# Mutating a minibinder against a bacterial NUDIX hydrolase

The target is a bacterial NUDIX hydrolase.

Target sequence: MQHVIEEHLGSIIIDGQRCEVAVRSEPDEDGTWHNALIFRRDGRVPGTDELVAGVEWHVPPGIALQRAIELPEKDRLELFQRALRPRPPLL

Starting binder sequence: SRFRTRGLSPEQRRKAEYLDRSFDFTARAEEAGLMSPAQAEAADYYIAKIARSYGIEPEIPYPPPRNLSPAERRRGLRFGAFTPADLQQ

Here is the predicted structure of the unmutated complex.
Amino acid sequence: MQHVIEEHLGSIIIDGQRCEVAVRSEPDEDGTWHNALIFRRDGRVPGTDELVAGVEWHVPPGIALQRAIELPEKDRLELFQRALRPRPPLL
Amino acid sequence: SRFRTRGLSPEQRRKAEYLDRSFDFTARAEEAGLMSPAQAEAADYYIAKIARSYGIEPEIPYPPPRNLSPAERRRGLRFGAFTPADLQQ
Repeated sequence: MQHVIEEHLGSIIIDGQRCEVAVRSEPDEDGTWHNALIFRRDGRVPGTDELVAGVEWHVPPGIALQRAIELPEKDRLELFQRALRPRPPLL
Repeated sequence: SRFRTRGLSPEQRRKAEYLDRSFDFTARAEEAGLMSPAQAEAADYYIAKIARSYGIEPEIPYPPPRNLSPAERRRGLRFGAFTPADLQQ
């Protein structure tokens, strides 16, 4: 599949900077979906980073958005922090 | 809004706004060709079901989907989008 779709969710504030949050959904071959929270820093700085936090929700976009909206802010912040860190080594 | 908003509490109004955005996202996914009509119906049914659980009534009916593949039906049950009763139609 060549196409993904996004919907803006809202924002959080990290280090005094507003970070925009969106849900990104991409279909797989068998009707399973890959969903992620996308964090974009509000920025006047070129190359403001897009951070991607994959989620274990394999539901379609409308349902994924609803789950993301219902996600407590604490869990959303944990996903942000996870997206900042390198993937753990395989040990 | 896809919901009857007269008489809703402030909290129900906020929930209805979020649920409308979930409907919009489903519609955009279908329009982009990323979701079949049957999958969009299933997503709409689930969103309407959530709304009803909050006491928020949709303006139109959102019936359980009828044209899902066996795999889609299994996923819907697994994800909690359907009950066994929904699949008896």

All structures and binding changes here are computed predictions, not measurements.

## 1. R75N

Binder R75, in helix 3, lies against target D30 and G31 and hydrogen-bonds to the D30 backbone. Once R75N is in the sequence, predicted affinity is higher. N75 keeps that bond and adds one to target T32, while binder A71 meets target D30. A short amide may fit this loop better than a long arginine. This mutant becomes the template, the best design so far, on which further mutations are made.

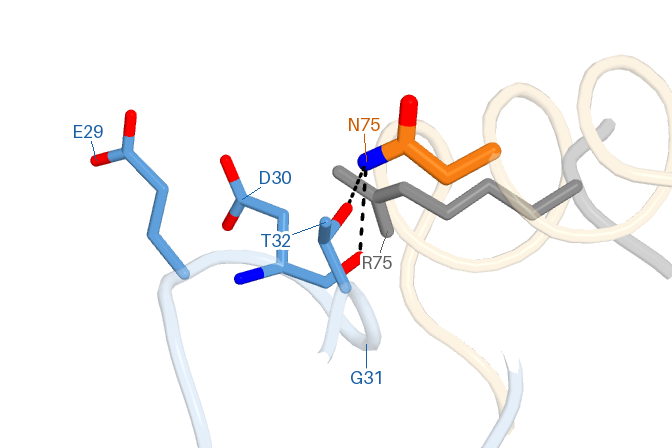
R75N beside target D30, G31 and T32, with the old side chain gray, the new one orange and target residues blue. The close-ups each come from a single predicted structure, whose polar contacts are dashed; only those that persist from model to model count as bonds in the text.

## 2. L34V and A81L

In the binder's loops, L34 contacts target H3, I5, P27 and W33, while A81 grazes target V59, I63 and R67. If we introduce L34V and A81L, we see tighter predicted binding. V34 gains a backbone hydrogen bond to target W33, L81 rests on target P60, and binder Y18 bonds to target E70. Better nonpolar fit may help, though neither mutation is tested alone. Both enter the template.

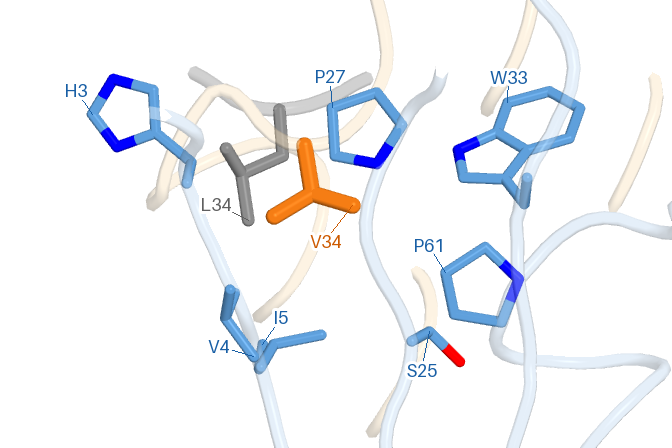
L34V with target H3, I5, P27 and W33.

## 3. A32I and Y54L

Binder A32, in helix 1, makes a backbone hydrogen bond to target H3, and Y54, in helix 2, bonds to target E70. With A32I and Y54L, predicted binding weakens sharply. I32 instead contacts target I5, L54 has no stable partner, and binder Y18 also leaves target E70. Added bulk at position 32 or the lost polar contacts could be responsible. The template is unchanged.

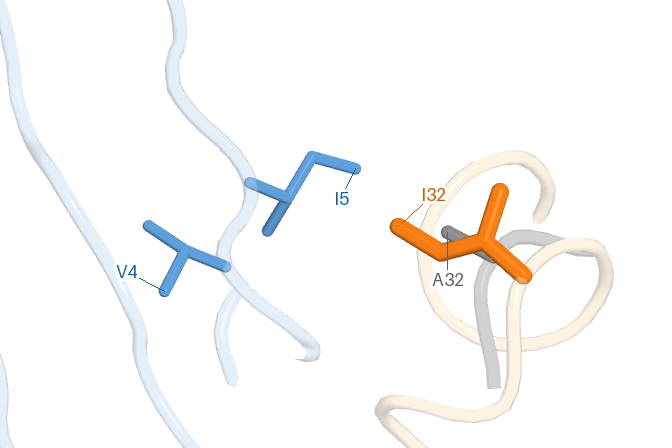
A32I with target V4 and I5.

## 4. Q39L and N75D

Binder Q39, in helix 2, rests on target W33, and N75 contacts target D30 and T32. Seemingly, the Q39L/N75D mutant's predicted affinity is far below the template's. No reliable bound arrangement emerges. Repulsion between binder D75 and target D30 is plausible, although Q39L may contribute. Neither is kept.

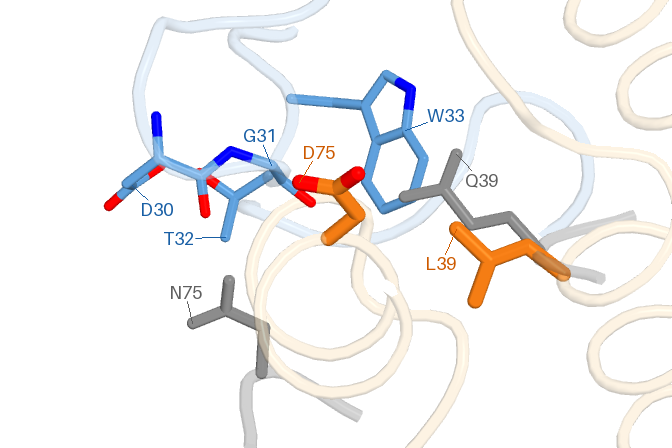
N75D and Q39L, overlaid on the earlier design's pose, with target D30, T32 and W33.

## 5. Y18T, S22A and F79I

In binder helix 1, Y18 contacts target I69 and E70, and S22 bonds to the backbone of target G62. In helix 3, F79 lies on target T32 and H58. Once Y18T, S22A and F79I are present, computed affinity is higher.

T18 contacts target Q66 and I69, A22 sits on target G62, and I79 makes only glancing contacts. Binder K15 forms a salt bridge to target E70, replacing the bonds from binder Y18 and Y54. Smaller side chains may let helix 1 settle closer, but their effects are not separated. All three join the template.

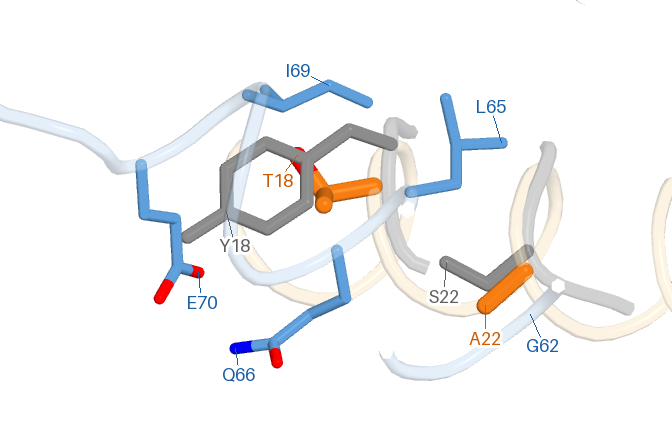
Y18T and S22A with target G62, Q66, I69 and E70.

## 6. A71L

Binder A71, in helix 3, has no persistent target contact in the template. If we introduce A71L, modelled binding stays about level. L71 only brushes target D30, whose charged side chain probably offers leucine little. The template retains A71.

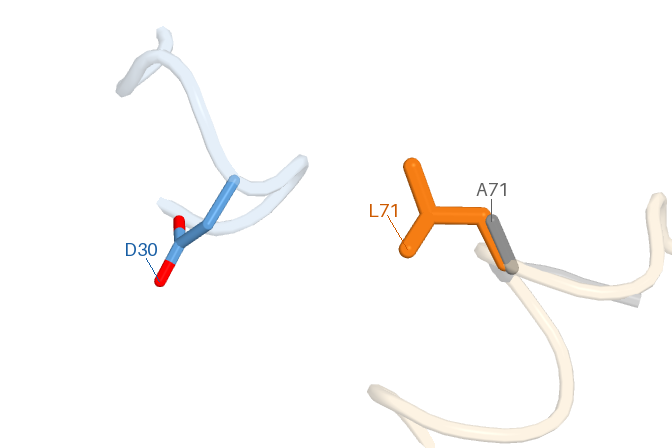
A71L with target D30.

## 7. I79L

Binder I79 lightly touches target W33, H58, V59 and P60. With I79L, predicted binding holds roughly steady. L79 is similarly peripheral, which may explain why either isomer serves. The salt bridge from binder K15 to target E70 disappears, suggesting that it is dispensable. I79 stays.

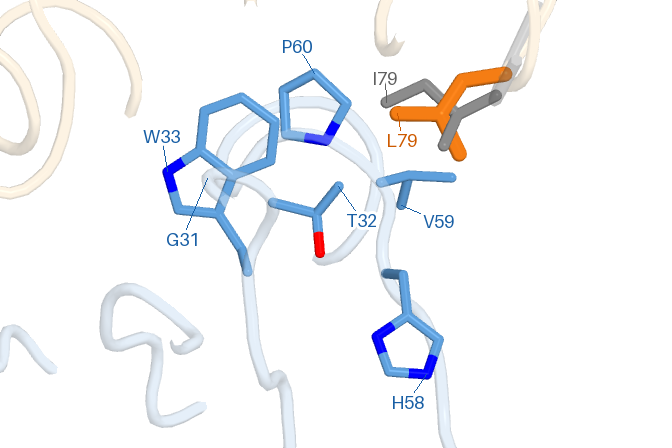
I79L with target T32, W33, H58, V59 and P60.

## 8. Q39N

Binder Q39 lies against the ring of target W33. The Q39N mutant's computed affinity appears about the same as the template's. N39 still reaches that ring, so the shorter amide seems sufficient. The mutation is not adopted.

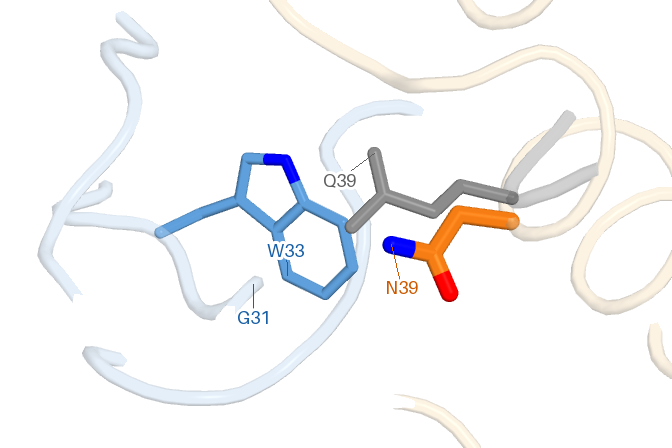
Q39N with target G31 and W33.

## 9. K15I and Y46L

Binder K15 pairs with target E70, and Y46, in helix 2, covers target I63. Once K15I and Y46L are in place, expected affinity is much lower. The model cannot place the binder confidently. Since mutant 7 tolerates losing the salt bridge, reduced cover of target I63 is a candidate cause, though untested alone. Both are dropped.

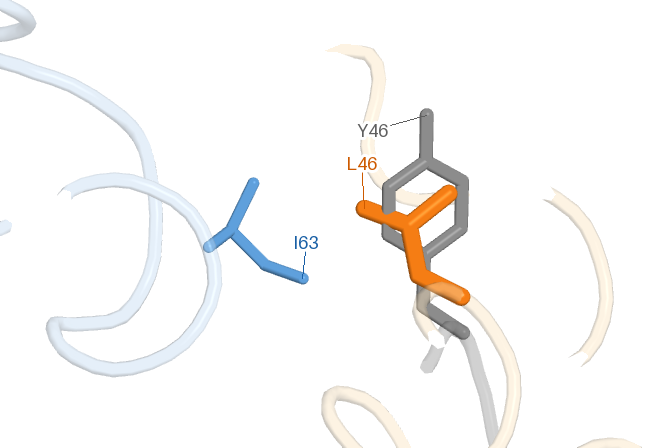
Y46L with target I63.

## 10. R21K, F25W and N75L

Binder R21, in helix 1, forms a salt bridge to target E7, bonds to the target H8 backbone and touches target I69. Binder F25 spans target I5, E6, E7, P61, G62 and L65, while N75 bonds to the target D30 backbone. If we introduce R21K, F25W and N75L, we see much looser predicted binding.

W25 keeps the phenylalanine's contacts and adds a bond to the target P61 backbone, but K21 and L75 lose their polar links. Those losses may outweigh the gain, since lysine lacks arginine's broad bonding group and leucine's side chain cannot hydrogen-bond. The template stands.

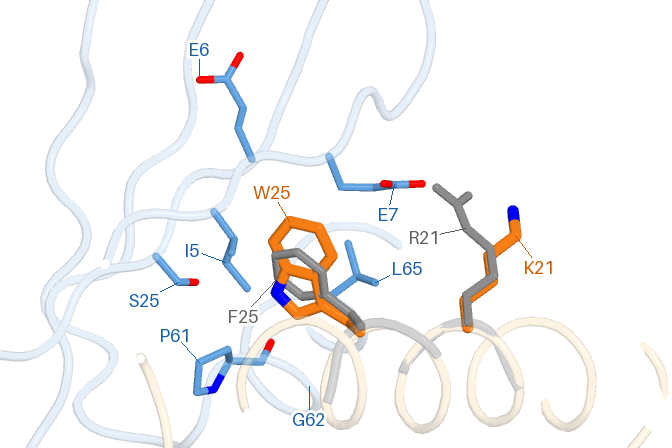
F25W and R21K with target I5, E7, P61 and L65.

## 11. A22Q

Binder A22 sits against target G62 at the start of a target helix. With A22Q, modelled binding weakens greatly. No dependable docking is found. Serine and alanine both fit here, so glutamine is probably too large for this close approach. A22 remains.

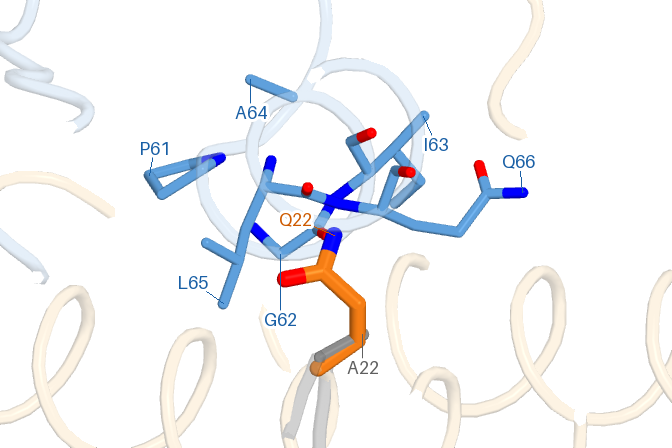
A22Q, overlaid on the earlier design's pose, with target P61, G62, L65 and Q66.

## 12. A29R and A32E

In binder helix 1, A29 touches target P61, and the A32 backbone bonds to target H3. Seemingly, the A29R/A32E mutant has far lower predicted affinity than the template. Its placement is uncertain. Long, charged side chains probably suit the nonpolar patch around target I5 and P61 poorly. Neither is retained.

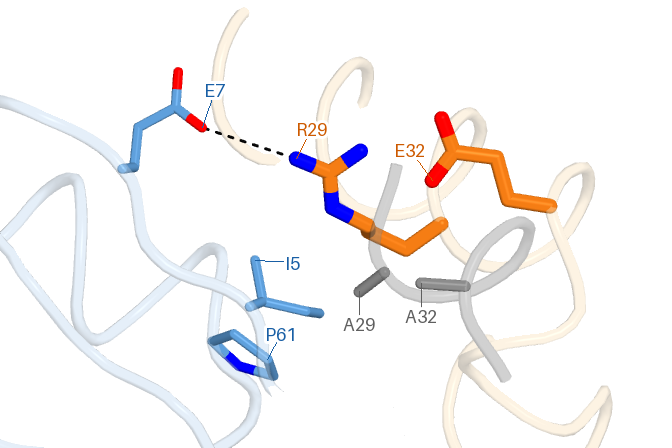
A29R and A32E with target I5, E7 and P61.

## 13. M35W

Binder M35, in a loop, nestles against target W33, P60 and P61. Once M35W is in the sequence, predicted affinity is much lower. W35 misses target P60, and binder F25, A29 and A32 lose contact with target G62, P61 and H3, respectively. The rigid indole may push helix 1 away where flexible methionine fits. M35 stays.

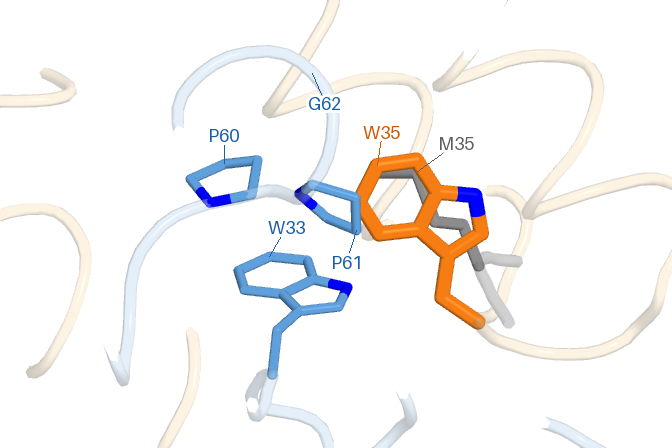
M35W with target W33, P60 and P61.

## 14. I47L

Binder I47, in helix 2, contacts target I63. If we introduce I47L, computed binding is essentially steady. L47 makes the same contact, suggesting that nonpolar character matters more here than branching. The template keeps I47.

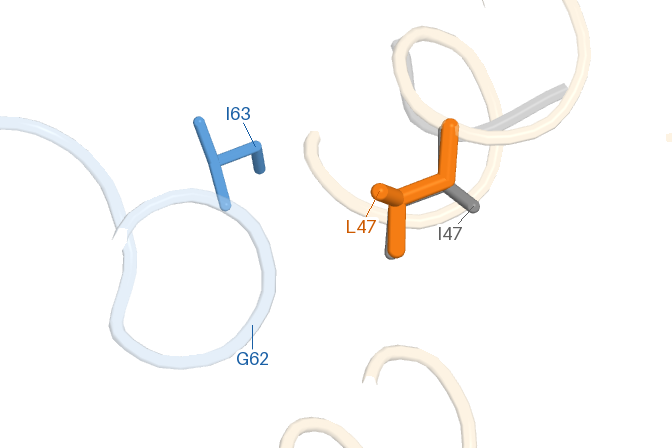
I47L with target G62 and I63.

## 15. A71K

Binder A71 lacks a lasting partner on the target. With A71K, expected binding changes little. K71 reaches target D30, and binder R78 forms a salt bridge to the same residue. Such contacts may earn little if they remain exposed to water. The mutation is not carried forward.

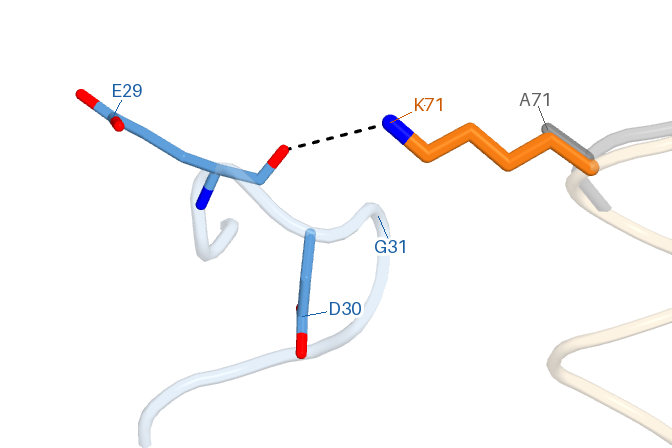
A71K with target E29, D30 and G31.

## 16. T18R and M35I

Binder T18 contacts target Q66 and I69, and M35 lies against target W33, P60 and P61. Compared with the template, the T18R/M35I mutant appears to have much lower predicted affinity. No convincing complex results. Branched isoleucine may lack methionine's reach, or arginine's charge may be unwelcome. Size alone is a weak explanation at position 18, which earlier held tyrosine. Both are discarded.

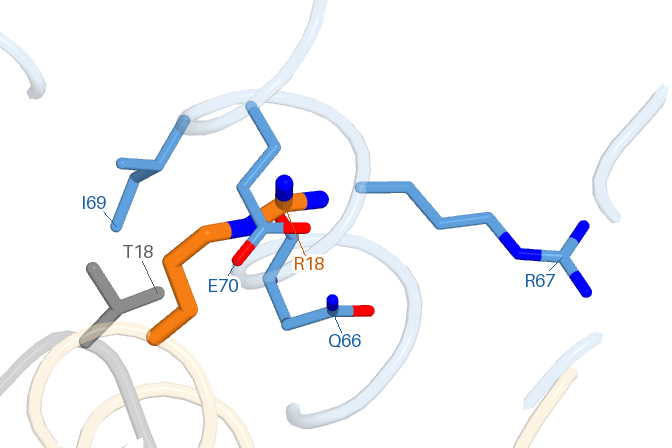
T18R, overlaid on the earlier design's pose, with target Q66, R67, I69 and E70.

## 17. K15E, R21K and A71G

Binder K15 and R21 form salt bridges to target E70 and E7, respectively, while A71 has no regular partner. Once K15E, R21K and A71G are present, modelled affinity is far lower. The binding geometry is unresolved. E15 could repel target E70, K21 could lose arginine's bonds as in mutant 10, and glycine could loosen helix 3. None is kept.

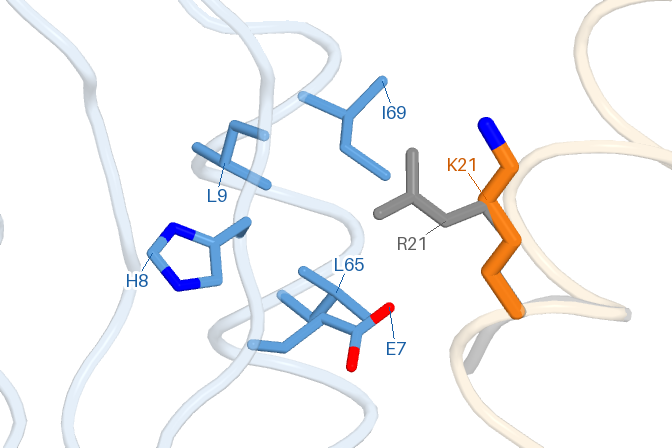
R21K, overlaid on the earlier design's pose, with target E7, H8 and I69.

## 18. A29L

Binder A29 rests on target P61. If we introduce A29L, we see much looser predicted binding. L29 additionally reaches target I5, but binder F25, A32 and V34 lose contact with target G62, H3 and V4, respectively. Even nonpolar bulk seems to wedge this region apart. The template is unchanged.

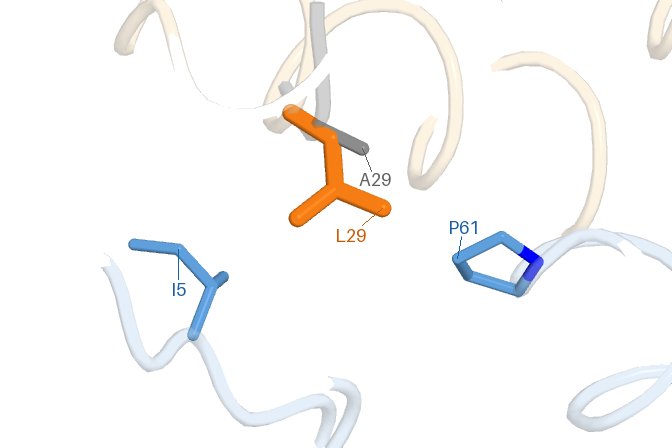
A29L with target I5 and P61.

## What the target wants from a binder

Mutant 5 is the best design overall, carrying Y18T, S22A, L34V, R75N, F79I and A81L. Its interface is confidently modelled, and its predicted binding is far better than the starting binder's.

Final sequence: SRFRTRGLSPEQRRKAETLDRAFDFTARAEEAGVMSPAQAEAADYYIAKIARSYGIEPEIPYPPPRNLSPAERRNGLRIGLFTPADLQQ

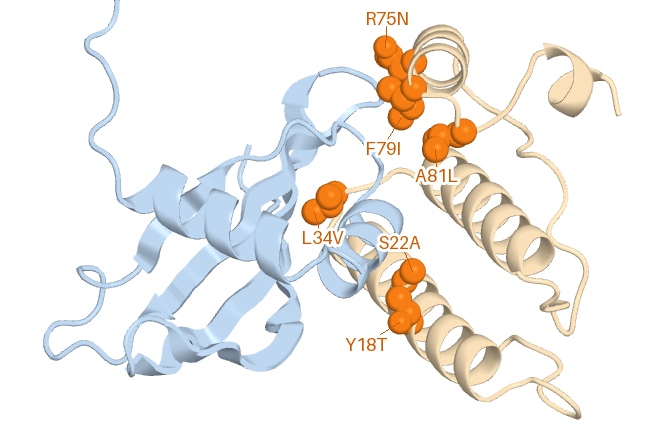
The final complex, with the target pale blue, the binder pale orange and side chains that differ from the start as orange spheres.

The predictions favor a closely fitted nonpolar core around target I5, W33, P60, P61 and G62. Binder F25, V34, M35 and L81 supply it, with alanines at 22 and 29, and probably 32, leaving room for close approach. Binder Y46 and either isoleucine or leucine at 47 cover target I63.

Around this core, the favored design has binder R21 and R28 pairing with target E7 and bonding to the neighboring strand backbone, and N75 engaging the target D30–T32 segment. Binder positions 39, 71 and 79 tolerate the single substitutions tried, without a predicted gain.

The clearest changes to avoid are larger side chains at binder positions 22, 29 and 35. Less certainly, because the evidence comes from combined mutations, the predictions disfavor replacing binder R21 with lysine or placing acidic residues opposite target D30 and E70.